Student: The target is a YkgJ family cysteine cluster protein from Nitrospinota bacterium, and the binder is an 87-residue minibinder. These are the starting sequences.
Target: MPGSKADSRKRSKPKKGKSNLRVWKTPEQRRLEREAPQVIPMYKTNRERHLDEIQRWMDENLPPPDTPEWEALCTGCGKCCYDKVWEGDRLLLLTSACPYLEVETNRCRVYPERFEIEPMCLPIGPEIIEMGGLPEDCPYVENFPGYRGPKVVDKSLDEM
Starting binder: MRFLLEIFGYNSKDKRKFHQLFLIDADDEEDAIEKGKEKAKELAKEYFGDVDNAEFEHIEGPPRNYHNLAFIHDGITVIMSVRELKN

This is the structural model for those sequences.
Amino acid sequence: MPGSKADSRKRSKPKKGKSNLRVWKTPEQRRLEREAPQVIPMYKTNRERHLDEIQRWMDENLPPPDTPEWEALCTGCGKCCYDKVWEGDRLLLLTSACPYLEVETNRCRVYPERFEIEPMCLPIGPEIIEMGGLPEDCPYVENFPGYRGPKVVDKSLDEM
Amino acid sequence: MRFLLEIFGYNSKDKRKFHQLFLIDADDEEDAIEKGKEKAKELAKEYFGDVDNAEFEHIEGPPRNYHNLAFIHDGITVIMSVRELKN
């Protein structure tokens, strides 16, 4: 039995280490992916395969990240900046928000540095889509097949 | 009793991270801590790889109503926090 726990070297690391966590791949990573046999890929976990499938959907259906077209998709609803907590297998969206969200305008006070300043801030990418962290009407996921967003509840984190 | 469990993970090898919150039910603080350790290792294993031999250490400091634990294992850092919810 193959005992390899292939920690895929295919995950690219953004050169700048800012907003491009899973979207950018190194040239070496891209070359390795082109040369891998399609029938026998490098061993990946089921979760890693699912994240790759989400990334492929994003590549095919959304503009490249960090472009004006990508940014233009955001409606400014602010919901992705609200607290999310798991209750069993159901993700809940709470009424309390990230301290840097200006709730009257739905603008982030620290937008250019948000991923460095706030550990809970996730870029839009396969991880937040996999967990269902975006509302179902978010343009980044509204056409993703089978996507399920969080359940909205009328409680803040302190009221839980 | 209900507790809020917060888990942060970071892998220095690929710079990936995760950060998730959970509502958990437990008999007391000690039970909540043990359940939290189990969940944290499950997540770290899903995201990064084997941490079965890692051992959490308690970390003290403010805020006082939190139980904070952490480990570093093979470049993987996991921090968990547990507090009781009294609503």
How does the starting design sit on the target?

Tutor: First, a caution: the structures and the binding effects here are all computed, and nothing has been measured in an experiment. In the model, the binder's strand 2 lies along the target strand that contains Val85, Trp86 and Glu87. Binder Leu21 and Leu23 pair with target Trp86 backbone to backbone, while their side chains rest against target Val85. Binder Gln20 hydrogen-bonds to Trp86, and binder Phe22 stacks its bulk against it. On strand 1, binder Arg2 forms a salt bridge with target Glu87, Leu4 meets target Leu157, and Phe8 meets target Pro119. His19 covers target Pro119 and Met120. At the edges, binder Tyr47 on helix 1 lies against target Arg47, and binder Leu85 and Asn87 touch target Met160.

Student: Take Lys17Pro on strand 2 together with Arg83Lys on strand 4. What happens to the starting template?

Tutor: Predicted binding is greatly reduced, so the template stays as it is. Lys17 had only grazed target residues around Pro119 and Cys121, and Arg83 had grazed target Leu157 and Asp158. Neither replacement keeps a steady contact, and the whole binder settles in a different pose. Proline fits poorly within a strand, which may contribute, but the two mutations cannot be separated here.

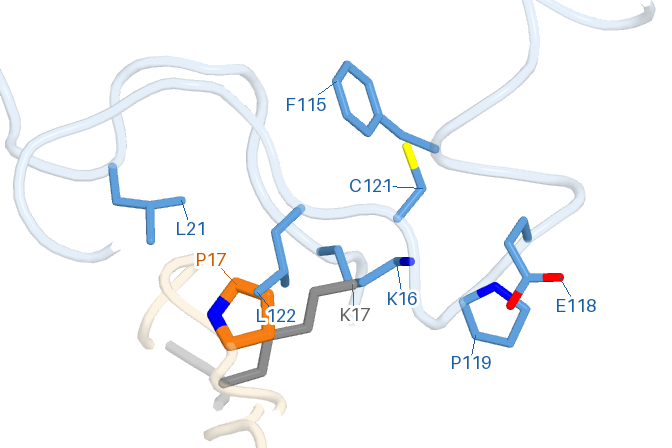
Lys17Pro, with the old side chain in gray, the new one orange and target residues in blue, among them Phe115, Pro119, Cys121 and Leu122. Here and below, any dashes link polar atoms that lie close in one sampled model; a bond that most other predictions lack is treated as absent in the text.

Student: Arg16Asp, also on strand 2, swaps a positive charge for a negative one. How does it fare?

Tutor: It is a poorer predicted binder, and the template is kept. Arg16 has no steady target contact in the starting model, but Asp16 ends up close to target Glu127, which is also negative. Repulsion between like charges is a plausible reason for the loss.

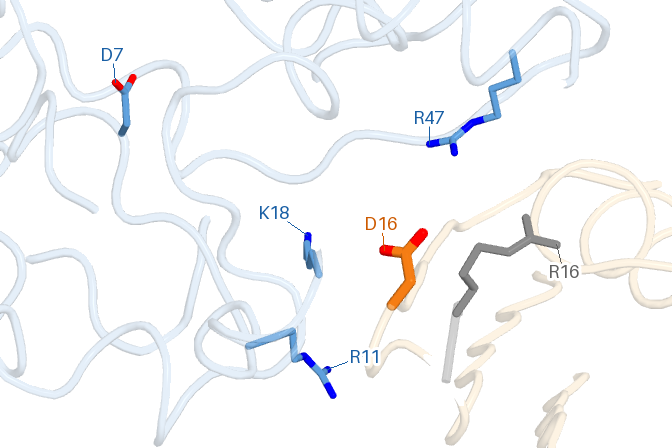
Arg16Asp, with target residues Asp7, Arg11, Lys18 and Arg47 drawn.

Student: Leu21 is in the middle of the strand pairing. What does the shorter Leu21Val do?

Tutor: Predicted binding is unchanged, and the template remains. Val21 still touches target Val85 and keeps the backbone pairing with target Trp86, but gives up Met120. Elsewhere, binder Lys17 gains a side-chain hydrogen bond to the backbone of target Cys121 and contact with Leu122, while His19 leaves Pro119. Valine is smaller but still greasy, which probably explains why it is tolerated.

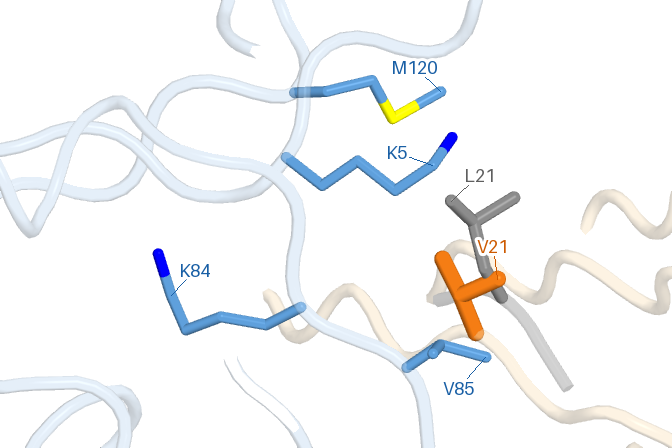
Leu21Val beside target residues Lys5, Lys84, Val85 and Met120.

Student: Next come Lys15Arg and Arg16Leu, neighbors on strand 2.

Tutor: This pair is predicted to destabilize the complex, so the template does not change. Neither original residue has a steady target contact. Arg15 finds none either, and Leu16 merely brushes target Arg22 and Trp24. The contacts do not explain the loss, though removing the positive charge at position 16 may matter, since Arg16Asp also does worse.

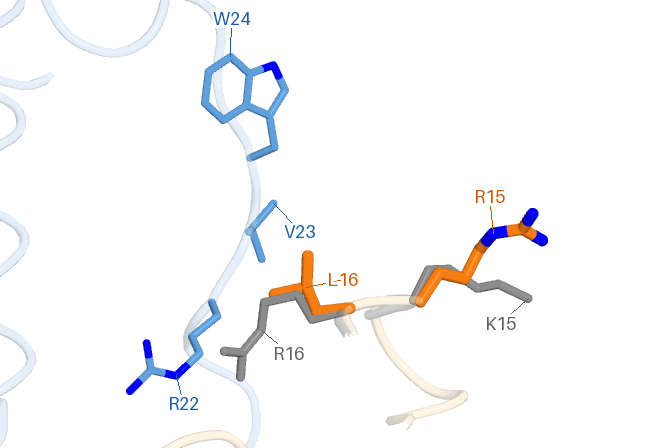
Arg16Leu and Lys15Arg, with the old binder laid onto the new pose and target residues Arg22, Val23 and Trp24 drawn.

Student: What about Arg2Lys on strand 1 with Tyr47Gln on helix 1? Both positions touch the target in the template.

Tutor: There is no predicted change, and the template carries on. Arg2 loses its salt bridge with target Glu87 when it becomes lysine, and Gln47 no longer covers target Arg47. In the shifted pose, binder Arg83 and Lys86 gain side-chain hydrogen bonds to the backbone of target residues 157, 158 and 160. Those new bonds may offset what is lost, but the model cannot say how much each mutation costs.

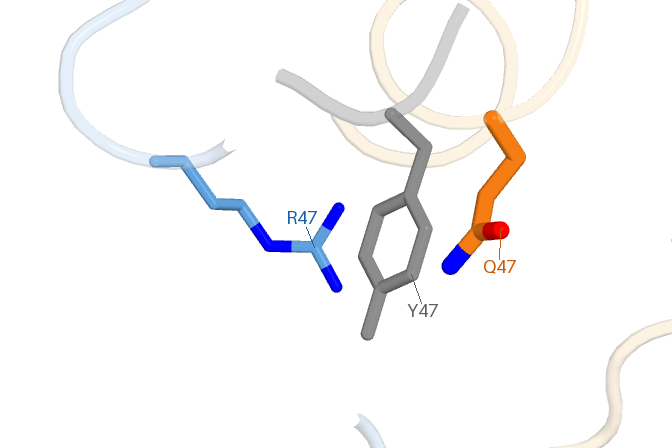
Tyr47Gln, with target residue Arg47 drawn.

Student: Leu85, in the loop near the binder's end, becomes a bulkier ring in Leu85Phe. Is there room for it?

Tutor: Apparently not: this design shows a large predicted loss, and the template stands. Phe85 still rests against target Met160, as Leu85 did, and binder Arg83 even gains a hydrogen bond to the backbone of Met160. But the pose shifts and binder Leu4 loses target Leu157. The larger ring may be pushing the neighboring contacts apart.

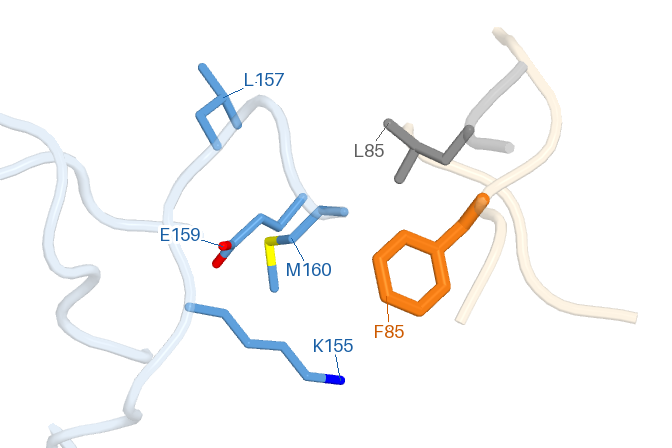
Leu85Phe near target residues Lys155, Leu157, Glu159 and Met160.

Student: Phe8Tyr on strand 1 adds just a hydroxyl group. Does that register?

Tutor: Predicted binding stays level, so the template is retained. Tyr8 lies against target Pro119 just as Phe8 did. Both side chains are aromatic and similar in size, which fits the lack of change.

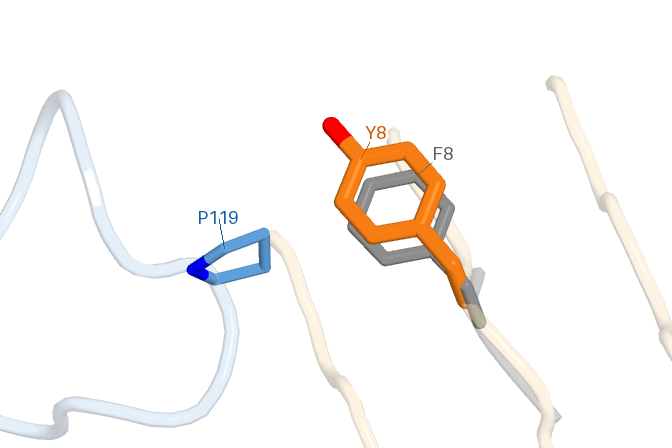
Phe8Tyr against target residue Pro119.

Student: Glu46Asp on helix 1 keeps the negative charge but shortens the side chain.

Tutor: Predicted binding is improved, and this design becomes the new template. Glu46 had only grazed target Arg47. Asp46 forms a salt bridge with Arg47 and packs against it, and its own backbone hydrogen-bonds to target Thr45. Binder His19 gives up Pro119 as the pose shifts. The shorter acid seems to suit the space beside this arginine better.

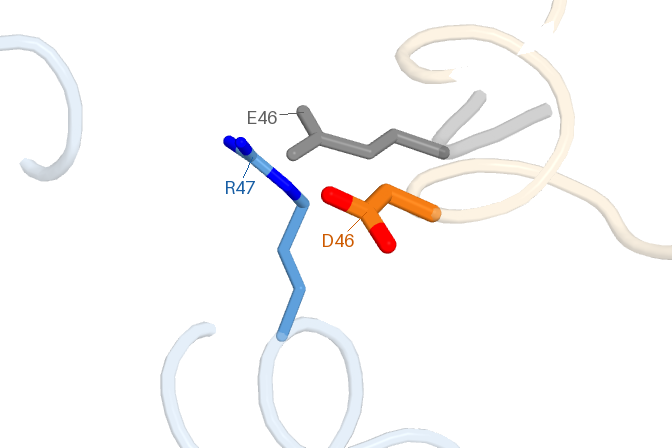
Glu46Asp facing target residue Arg47.

Student: With Asp46 in the template, consider Lys15Trp on strand 2 plus Leu85Ile in the loop.

Tutor: The pair brings a large predicted loss, and the Asp46 template stays. Trp15 only skims target Lys15 and Lys16, where the binder's Lys15 had no steady contact. Ile85 keeps Met160. Meanwhile, binder Arg83 loses a salt bridge with target Asp158. A big aromatic that finds so little to cover may be a burden, but the blame cannot be divided between the two mutations.

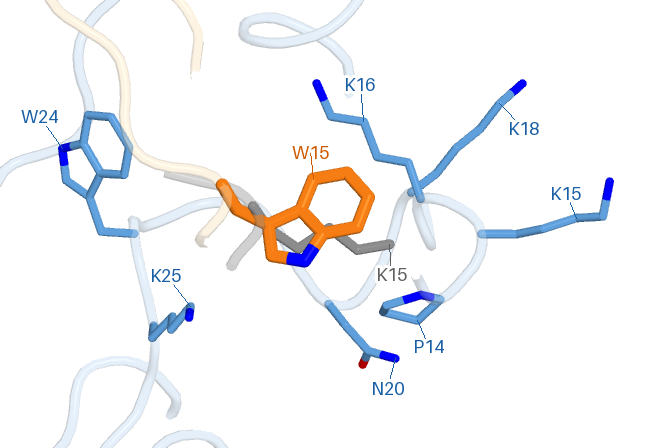
Lys15Trp, with target residues including Lys15, Lys16, Asn20 and Trp24 drawn.

Student: Arg2Ala removes the charged side chain at position 2, this time with no second mutation. What follows?

Tutor: It is a poorer predicted binder, so the template is unaltered. Arg2 held a salt bridge with target Glu87; Ala2 touches nothing steadily, and the binder adopts a different pose. Alanine has no charge to offer Glu87, which is the likeliest reason.

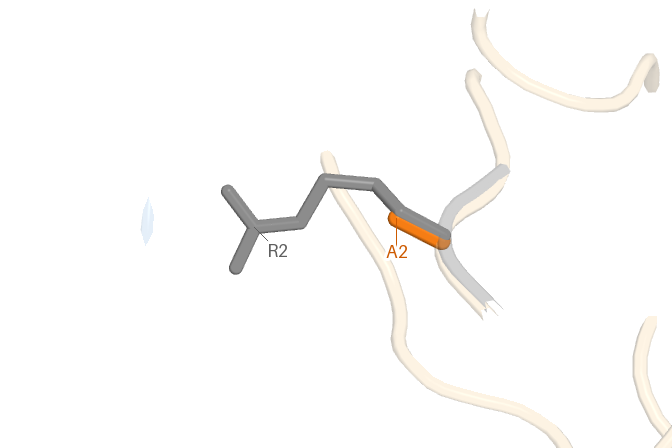
Arg2Ala, with the old binder laid onto the new pose and no target residue close enough to be drawn.

Student: Glu6Tyr on strand 1 is combined with Leu85Ile. Does an aromatic at position 6 find a partner?

Tutor: Predicted binding falls sharply, and the template is kept, even though the tyrosine does find a partner. Glu6 had grazed target Met120, and Tyr6 packs against it. Ile85, however, now only skims Met160, and two salt bridges disappear: binder Arg16 with target Glu127, and binder Arg83 with target Asp158. Those lost charge pairs may outweigh the new packing, but neither mutation is isolated.

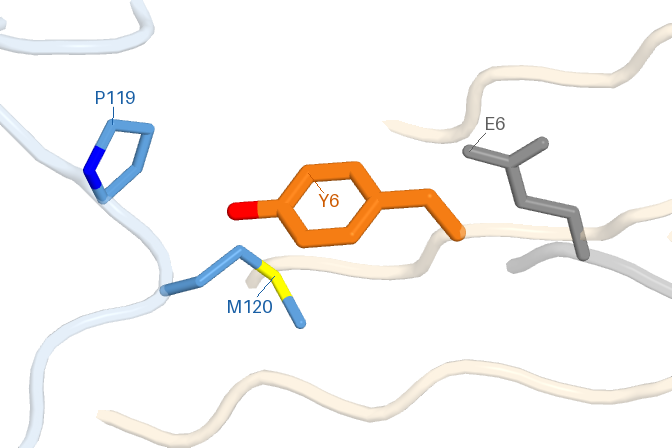
Glu6Tyr beside target residues Pro119 and Met120.

Student: Lys17Pro returns, now with Thr77Tyr on strand 4.

Tutor: This design is predicted to bind less well, leaving the template in place. In this template, the Lys17 side chain hydrogen-bonds to the backbone of target Pro119 and Cys121 and packs on Leu122. Pro17 has none of that. Tyr77 gains a new patch, target Leu32, Glu33 and Ala36, where Thr77 touched nothing, and His19 returns to Pro119. Proline has no long polar side chain to replace lysine's bonds, which may be why the gains do not compensate.

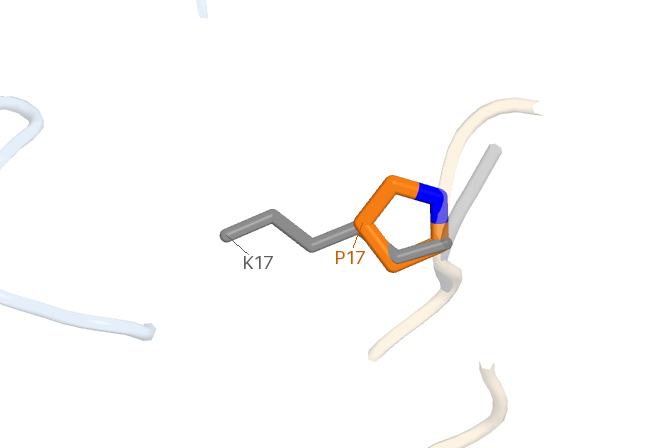
Lys17Pro, with the old binder laid onto the new pose and no target residue close enough to be drawn.

Student: His67Phe on strand 3 comes with Leu85Lys in the loop, a greasy residue turned into a charged one.

Tutor: Predicted binding improves, and both mutations enter the template. Neither His67 nor Phe67 has a steady target contact. Lys85 gives up Met160, but its side chain hydrogen-bonds to the backbone of target Leu157 and Asp158. Binder Arg16 also packs on target Glu127, and Leu21 reaches Leu157. Lysine's length and polarity suit those backbone bonds, but the gain cannot be assigned to either mutation.

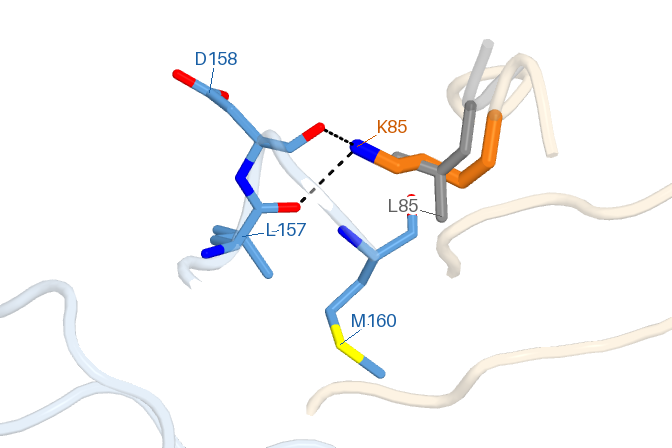
Leu85Lys near target residues Leu157, Asp158 and Met160.

Student: Asp14Thr is in a loop. Does losing that negative charge matter?

Tutor: Predicted binding holds steady, and the template is not replaced. Neither Asp14 nor Thr14 makes a steady target contact, so a neutral result is unsurprising, although the pose shifts a little.

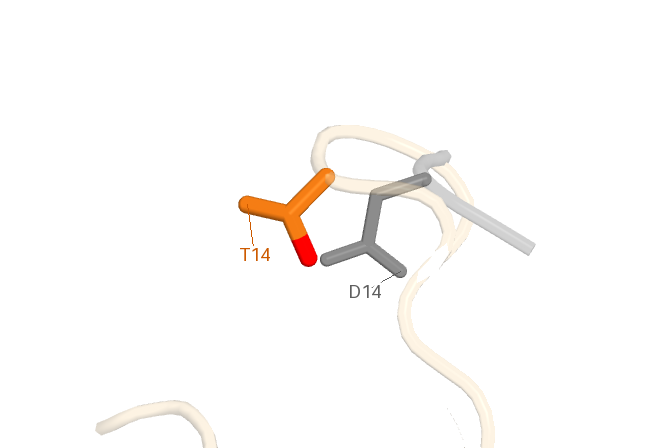
Asp14Thr, with no target residue close enough to be drawn.

Student: Then Gln20Glu on strand 2 with Lys45Arg on helix 1.

Tutor: Neither a gain nor a loss is predicted, and the template continues. Glu20 keeps the hydrogen bond to target Trp86 and the contact with Met131, but no longer packs on Trp86. Arg45 grazes target Thr45 just as Lys45 did. Both replacements resemble the originals in size, which probably keeps the balance.

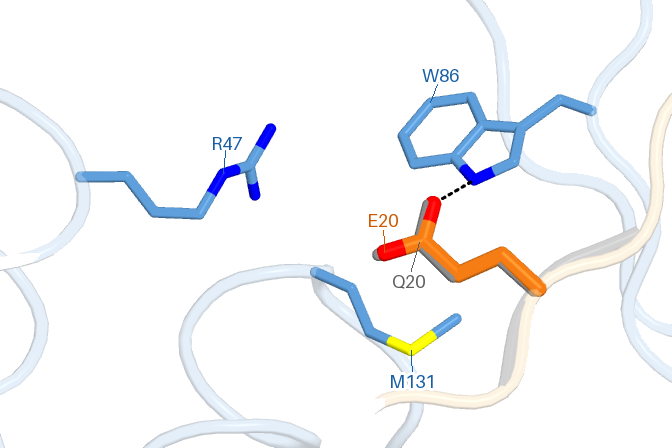
Gln20Glu with target residues Arg47, Trp86 and Met131.

Student: Leu21Lys tests a charge where valine was tried before.

Tutor: The change is predicted to destabilize the complex, so the template stays. Lys21 retains the backbone pairing with target Trp86 and contact with Val85, and adds a salt bridge with target Asp83. It loses Leu157, though, and binder Arg16 no longer packs on Glu127. Charge in a greasy spot between Val85 and Leu157 is probably costly.

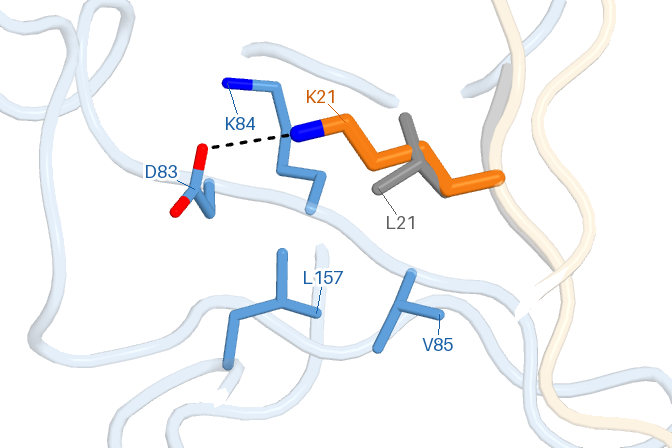
Leu21Lys near target residues Asp83, Lys84, Val85 and Leu157.

Student: Lys85Leu puts the original loop residue back, alongside Pro62Glu in another loop. What does that show about Lys85?

Tutor: Predicted binding is essentially unchanged, and the template keeps Lys85. Leu85 trades the hydrogen bonds to the backbone of target Leu157 and Asp158 for packing on Met160, and the binder's Asn87 side chain gains a hydrogen bond to the backbone of Met160. Position 62 has no steady contact before or after. Either kind of contact at position 85 may serve, though Pro62Glu could be masking a difference.

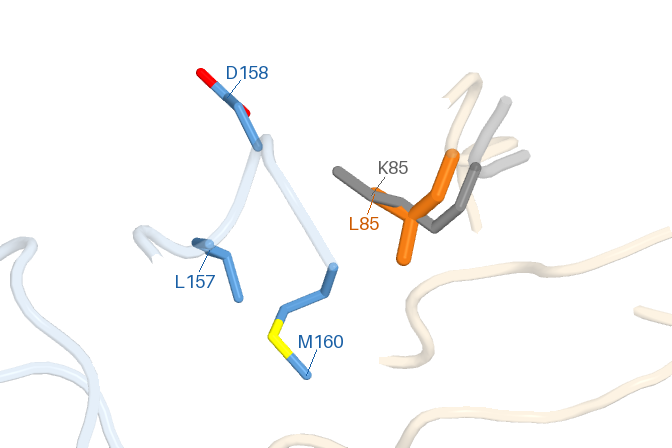
Lys85Leu beside target residues Leu157, Asp158 and Met160.

Student: Arg2Gln keeps a polar side chain at position 2 but drops its charge.

Tutor: There is a large predicted loss, and the template is unchanged. Gln2 has no steady contact in place of Arg2's salt bridge with target Glu87. Binder Arg83 gains hydrogen bonds to the backbone of target Leu157 and Met160, and Leu4 gains Val85, but Phe8, Arg16 and Gln20 lose Met120, Glu127 and Met131 respectively. Polarity without charge does not seem to be enough here.

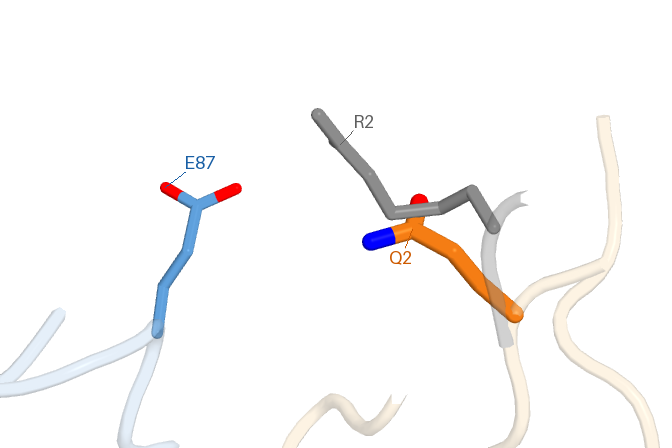
Arg2Gln, with target residue Glu87 drawn.

Student: Which design is the best overall, and how does it hold the target?

Tutor: It is the template carrying Glu46Asp, His67Phe and Leu85Lys, with predicted binding much improved over the start. The model of its interface is a confident one. It keeps the strand pairing at target Trp86 and the Arg2 salt bridge with Glu87. It also has charge pairs from binder Arg16 to target Glu127, Asp46 to Arg47, and Arg64 to Glu118.
Best binder: MRFLLEIFGYNSKDKRKFHQLFLIDADDEEDAIEKGKEKAKELAKDYFGDVDNAEFEHIEGPPRNYFNLAFIHDGITVIMSVREKKN

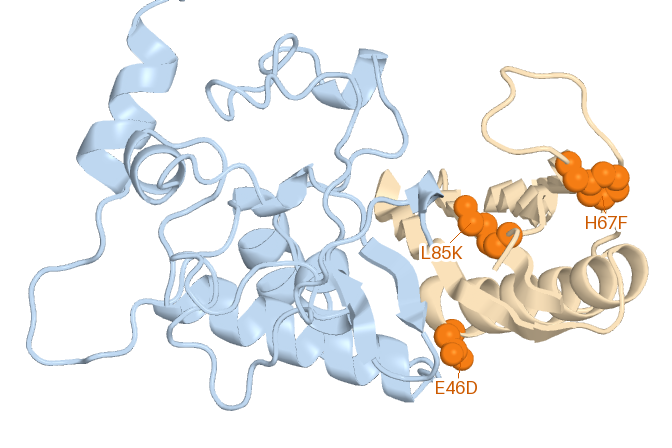
The whole final complex, with the target pale blue, the binder pale orange, and the side chains that differ from the start shown as orange spheres.

Student: So what does this target want from a binder?

Tutor: The predictions favor a strand paired with target Trp86, with greasy side chains facing Val85 and Leu157. At position 21, valine is tolerated but lysine is not. Position 2 calls for a positive charge near target Glu87: alanine and glutamine both do worse, while lysine holds level, though only tested with Tyr47Gln. Position 16 also favors arginine, near target Glu127. Aspartate alone is worse there, and leucine is worse in a pair.

At position 46, a short acid suits target Arg47, and this is the clearest gain because the mutation was made alone. Lysine at position 17 looks worth keeping, since proline appears in two poorer designs, each time with a partner. At position 85, avoid phenylalanine and be wary of isoleucine, which appears only in poor pairs. Leucine and lysine both seem workable. An aromatic ring at position 8 is enough, whether phenylalanine or tyrosine. Above all, new packing at the edge, as with Tyr6 or Tyr77, is no sure gain if the charge pairs and hydrogen bonds nearby are lost.